User: The target is a STAS/SEC14 domain-containing protein from Verrucomicrobiaceae.

Target sequence: MSATLLDAADGIVTITINGRLSPEDLAAAHASAGAYLREWAGGSLLIHGEHFQGWTREGDWADLAFQTANDDLIRKMAIVGDTRWQDLVVIFTAKRMRPFPIEYFPIGQTDEALAWLKS

Starting binder sequence: KKKKKNKKEIIRLKIQFKNLTKLFKDIVNDDDDDDNKGQILKTLKAYLKYFFKNSDTYKEALEFLKNI

In silico complex, binder last:
């Protein structure tokens, strides 16, 4: 699985991304996260992408179902990953256009990302 | 509540979308690796429709994206 929900606790849903991300795997992890966001009536996301290797060529990369259903429930999103991907991820996530802050943290800064999500 | 966007918010969204498209163009120009740019462009076009569906900005942004 290129995206999996690892944890949902303390108002934070953690998704890990491994290898080349498929839109189907992302949609499934997002659906699981959305269920927690609805149950909690809001929450934050931690995207742990230490092993992220890009996007698959196949699949529907124009699918915004998660954003449509859940953006009003998201308080903050932190992304931890290799700085080589930062600019493409900023575009992919539409940083500054979505109704919550998105911040990118380099590998090794998970504690900083968690502290920022809790602030 | 979310159906209506005032002029300030539309202007803000235009600026941010332009920043994202400029960033994308800079990446494409600096990198010959096409493995990811097509997927990201599809997502970017979807955001254009999502944020600007009924505005004058939509046609302008589509034309810009065709030239990337």
């Amino acid at each position: 699985m290129s995206a999996t929900l690892l944890d949902a606790a303390d108002g934070i849903v953690t998704i890990t991304i491994n290898g080349r991300l498929s839109p189907e795997d992302l949609a499934a992890a997002h659906a699981s996260a959305g269920a927690y966001l609805r149950e909690w009536a809001g929450g934050s996301l931690l995207i742990h992408g230490e092993h992220f290797q890009g996007w698959t060529r196949e699949g529907d990369w124009a699918d915004l179902a998660f954003q449509t259903a859940n953006d009003d429930l998201i308080r903050k999103m932190a992304i931890v990953g290799d700085t080589r991907w930062q600019d493409l991820v900023v575009i992919f996530t539409a940083k500054r256009m979505r109704p919550f802050p998105i911040e990118y943290f380099p590998i090794g800064q998970t504690d900083e990302a968690l502290a920022w999500l809790k602030s | 509540k979310k159906k209506k966007k005032n002029k300030k918010e539309i202007i803000r969204l235009k600026i941010q979308f332009k920043n994202l498209t400029k960033l994308f163009k800079d990446i494409v120009n600096d990198d010959d690796d096409d493995d990811n740019k097509g997927q990201i462009l599809k997502t970017l076009k979807a955001y254009l429709k999502y944020f600007f569906k009924n505005s004058d900005t939509y046609k302008e942004a589509l034309e810009f994206l065709k030239n990337i």

Reply: The structures and effects discussed here are a model's predictions, plausible but untested by experiment.

User: Characterise the binding outcome of Q16L, F24E, L44Q and F51E together. The binder's Q16 touches target R96, F24 and L44 touch target I91, and F51 touches target M97 and R98.

Reply: Predicted binding is severely impaired, and no reliable bound arrangement emerges. Putting polar groups against greasy I91 and M97 is a likely cause, though no single substitution can be blamed. The starting binder remains the parent sequence.

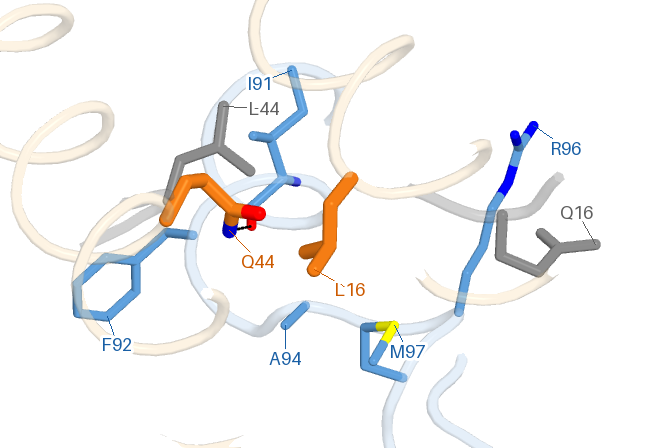
L44Q and Q16L near target I91, R96 and M97, with old side chains gray, new ones orange and target residues blue. The close-ups each come from a single predicted structure, whose polar contacts are dashed; the text follows the consensus of the predictions, so the two can differ.

User: Is the R12E, Q16G, Y47F, Y50V mutant a stronger binder than the parent sequence? Binder R12 and Q16 meet target R96, Y50 touches target L64 and T68, and Y47 lies among target L64, T93, A94 and R98, hydrogen bonding to Q67 and the F92 backbone.

Reply: No, it is predicted to be far weaker, with an uncertain placement on the target. Losing hydrogen-bonding groups at 12 and 47 and bulk at 16 and 50 may all contribute.

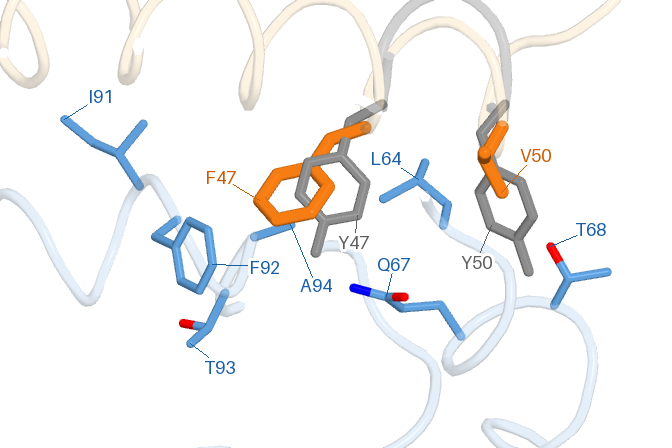
Y47F and Y50V laid onto the earlier pose, near target L64, Q67, T68 and F92.

User: Does A46E reduce the binder's hold? A46 sits against target A62 and L64.

Reply: Yes, the modelled hold is reduced. Glutamate reaches the same residues, but a larger, charged side chain probably suits this nonpolar spot poorly.

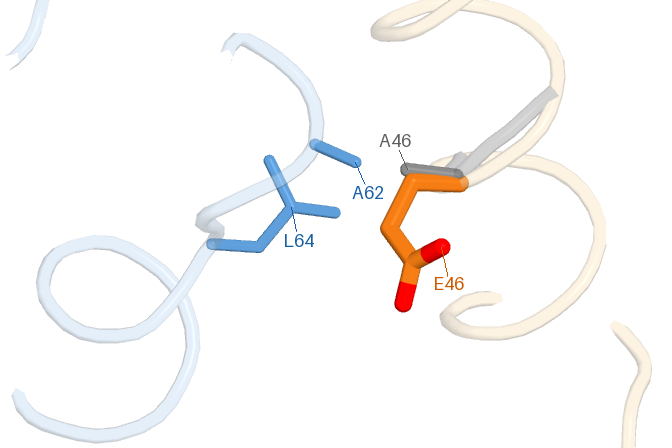
A46E beside target A62 and L64.

User: Would you expect D34W, D35H, Q39F and Y50T to destabilise the complex? Binder D34 has no steady partner, D35 pairs with target R57, Q39 hydrogen bonds to the target backbone at W55 and T56, and Y50 touches target L64 and T68.

Reply: Yes, the complex is likely much less stable. The salt bridge and those hydrogen bonds disappear, though F39 touches target W55 and W61. T50 only grazes its partners, and binder N36 leaves W55. The cost probably reflects several of these losses.

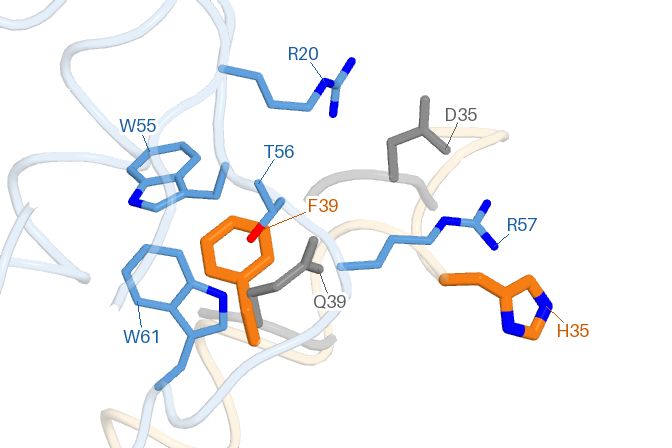
Q39F and D35H near target W55, T56, R57 and W61.

User: How do F17Y, L20E, D34E and Q39A affect recognition? Binder F17 touches target M97, L20 touches target V90, A94 and M97, D34 is free, and Q39 bonds to the target's W55 loop.

Reply: Predicted recognition suffers badly. E20 trades its nonpolar partners for a salt bridge with target R96, Y17 hardly reaches M97, and A39 loses the hydrogen bonds. The new charge pair apparently cannot make up for the losses.

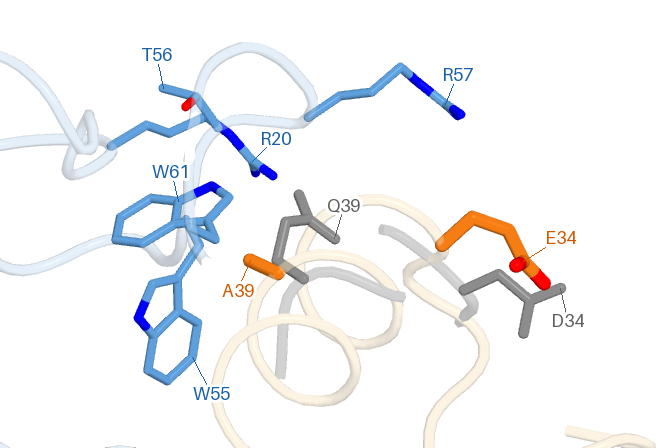
Q39A and D34E near target R20, W55, R57 and W61.

User: Predict the consequence of K1Q, K2N, D35E and I40M for target engagement. Binder K1 is free, K2 brushes target D72, D35 pairs with target R57, and I40 touches target W55, I91 and F92.

Reply: Engagement probably does not change, and the parent sequence stays. M40 keeps the same partners, while E35 only brushes target R20 and R57, suggesting that the salt bridge is dispensable.

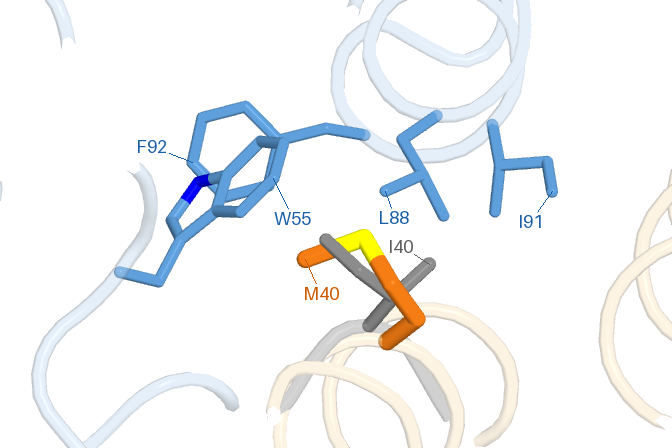
I40M among target W55, L88, I91 and F92.

User: Characterise the binding outcome of I40M, K42Q, T43R and F51Y. Binder I40 touches target W55, I91 and F92, K42 touches target W61, T43 bonds to the W61 backbone and touches F92, and F51 meets target M97 and R98.

Reply: Predicted binding improves, and this mutant becomes the parent sequence. R43 hydrogen bonds to the target backbone at W61, D63 and F92, and Q42 also bonds to W61. M40 adds target L88, while Y51 keeps M97. Arginine's long reach and multiple donors plausibly tie these target segments together, but no substitution is isolated.

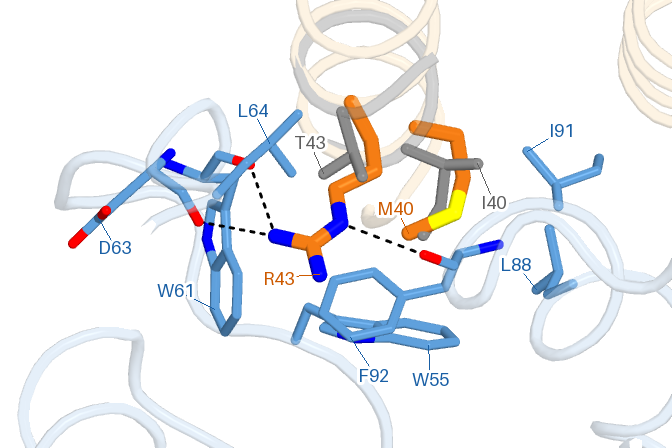
I40M and T43R near target W61, D63, L88 and F92.

User: Is the L44N mutant stronger than this parent sequence? L44 rests against target I91.

Reply: No, it is predicted to be far weaker. N44 has no steady target contact, and binder M40 loses target L88. A short polar side chain probably leaves I91 poorly covered, which also fits the earlier mutant containing L44Q.

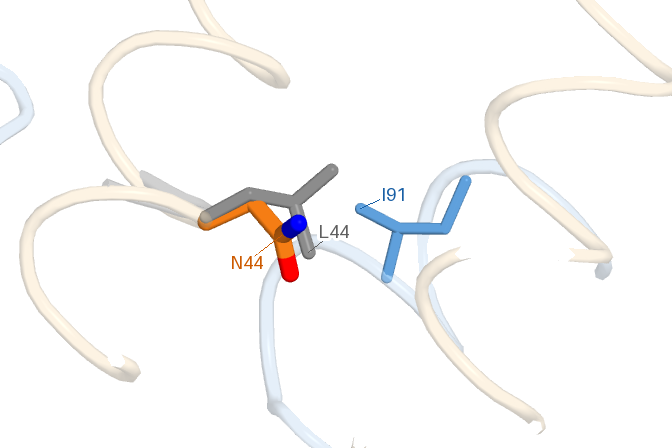
L44N beside target I91.

User: Does N36F reduce the hold? N36 touches target W55 and hydrogen bonds to its backbone.

Reply: No, the computed hold is unaffected. The ring meets target G54, W55 and W85, perhaps compensating for the lost hydrogen bond. The parent sequence keeps N36.

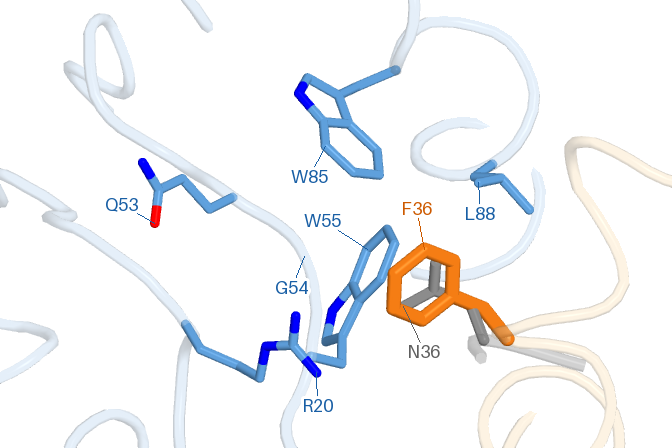
N36F near target G54, W55 and W85.

User: Would you expect F17L to destabilise the complex? F17 lies against target M97.

Reply: Yes, the complex is likely destabilised. Leucine still touches M97, so the contacts give no clear reason. A broad ring may cover the methionine better.

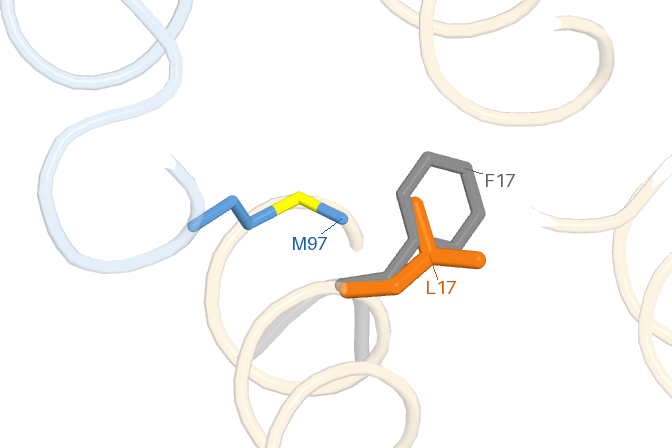
F17L beside target M97.

User: What does A46Y do to recognition? A46 faces target A62 and L64.

Reply: Recognition suffers in the prediction. Y46 keeps both partners and hydrogen bonds to target T68, but binder R43 loses its bond to target D63, and binder Y50 leaves target L64. Together with A46E, this suggests there is little room here.

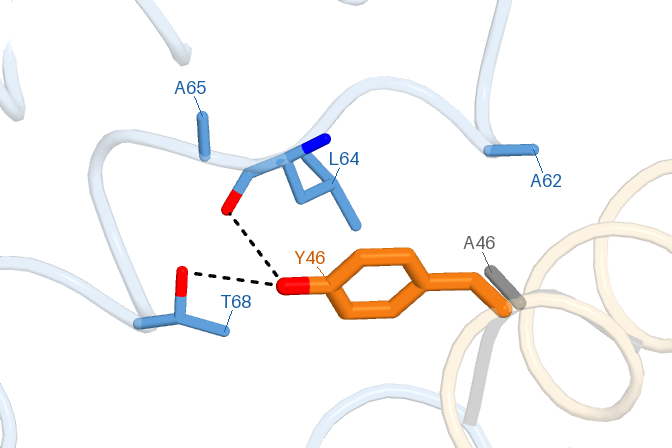
A46Y near target A62, L64 and T68.

User: Predict the consequence of Q16N, I27M, D34Y and Y51I. Binder Q16 touches target R96, I27 touches target D87 and L88, D34 brushes target R57, and Y51 touches target M97.

Reply: Engagement is probably much weaker. N16, M27 and I51 keep their partners, and N16 adds a backbone hydrogen bond, while Y34 is free. Binder Y47 shifts from target F92 toward Q67 and R98, but the contacts do not readily explain so large a drop.

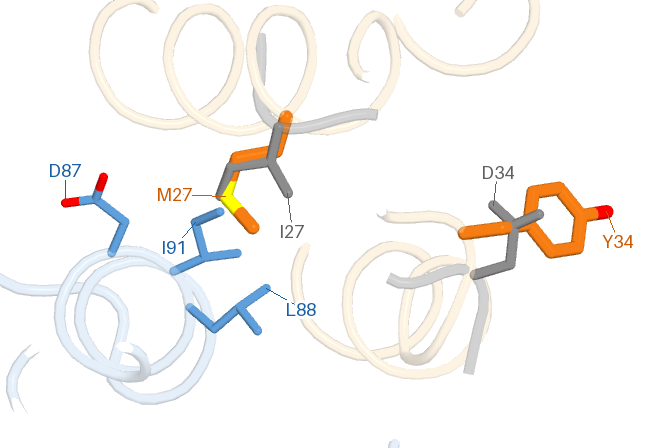
I27M and D34Y with target D87, L88 and I91.

User: Characterise the binding outcome of F17W, Q39I, M40F and Q42R. Binder F17 touches target M97, Q39 bonds to target W55 and T56, Q42 bonds to target W61, and M40 sits among target W55, L88, I91 and F92.

Reply: Predicted binding is unchanged, so the parent sequence stands. W17 and F40 keep their partners, I39 touches only W61, and R42 makes only glancing contacts. The hydrogen bonds from 39 and 42 seem replaceable, perhaps because the larger rings compensate.

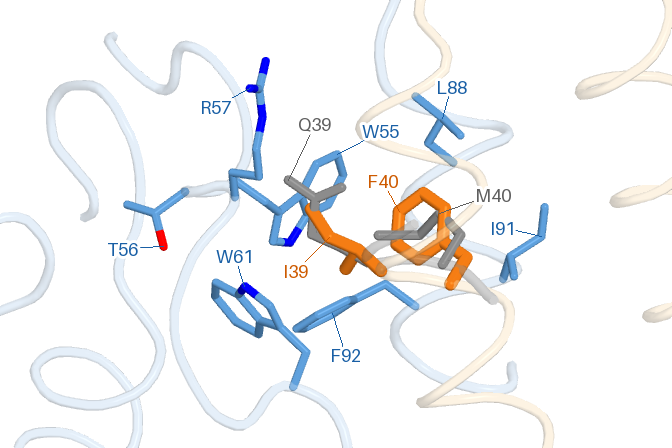
M40F and Q39I near target W55, W61, I91 and F92.

User: Is the Y50M mutant stronger than the parent sequence? Y50 touches target L64 and T68.

Reply: No, it is predicted to be equivalent and is not kept. Methionine touches target L64 and Q67, so a long nonpolar side chain can apparently replace the ring.

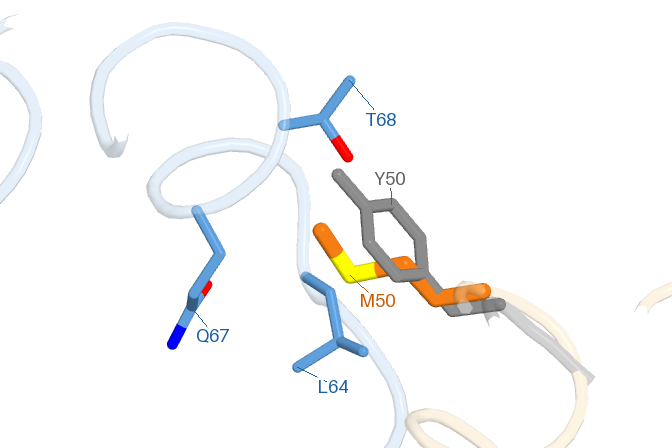
Y50M near target L64, Q67 and T68.

User: Does K1L reduce the hold? K1 only skims target D72.

Reply: No, the modelled hold is unaffected. L1 has no steady partner, and this end of the binder probably contributes little. K1 stays.

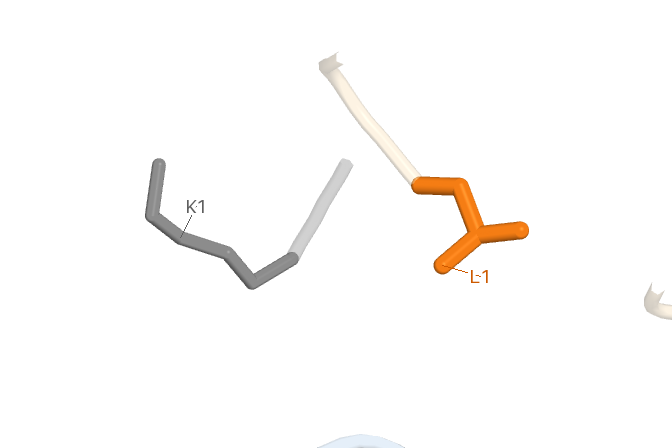
K1L with the old binder laid onto the new pose, and no target residue close enough to draw.

User: Would you expect F24L to destabilise the complex? F24 lies against target I91.

Reply: No, the complex is likely stabilised, and the substitution is carried forward. Leucine keeps the I91 contact, and binder N36 now reaches target L88. A smaller, still nonpolar side chain may let the helices settle more snugly.

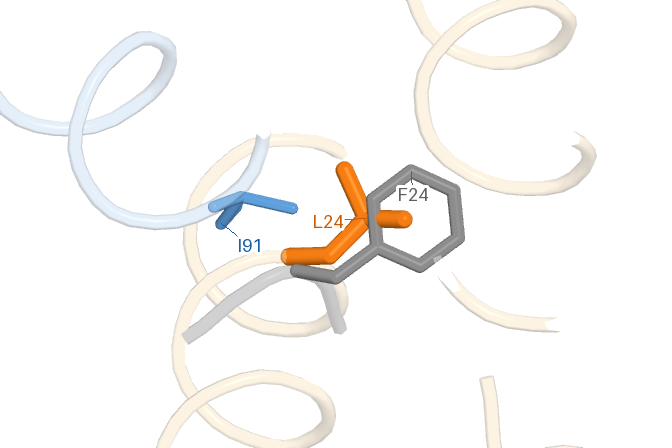
F24L beside target I91.

User: Which design is best overall?

Reply: The one carrying F24L, I40M, K42Q, T43R and F51Y. It is predicted to bind far better than the starting binder, with a confidently modelled interface.

Final binder sequence: KKKKKNKKEIIRLKIQFKNLTKLLKDIVNDDDDDDNKGQMLQRLKAYLKYYFKNSDTYKEALEFLKNI

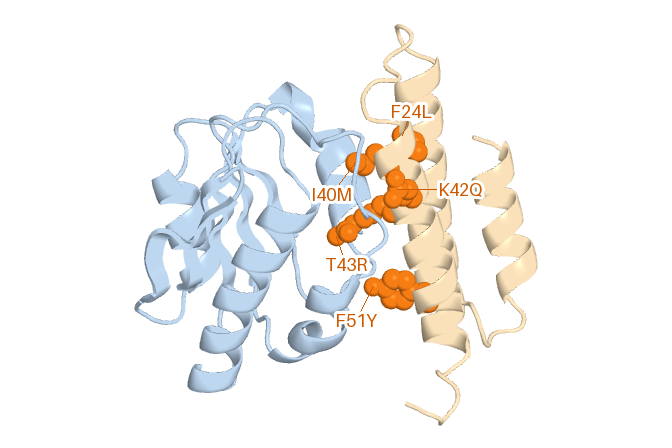
The final complex, with the target pale blue, the binder pale orange and side chains that differ from the start as orange spheres.

User: What does this target want from a binder?

Reply: Above all, the predictions favor nonpolar cover for the target surface running from L88 through I91 and F92 to M97. Around I91, that means leucine at binder positions 44 and 24, and a sizeable hydrophobic residue at 40. Near M97, they favor phenylalanine over leucine at 17, with L20 and an aromatic residue at 51 retained, although the evidence for those two comes from combined substitutions.

Toward target W61 to L64, they favor a small alanine at binder position 46 and a long or aromatic side chain at 50. Backbone hydrogen bonds from binder R43 and Y47 accompany the best design, though neither is tested alone. The binder's N-terminus and positions 35 and 36 look tolerant.

The things to avoid are polar or charged side chains facing the hydrophobic surface, bulk at 46, and new hydrogen bonds or salt bridges that come at the expense of existing packing.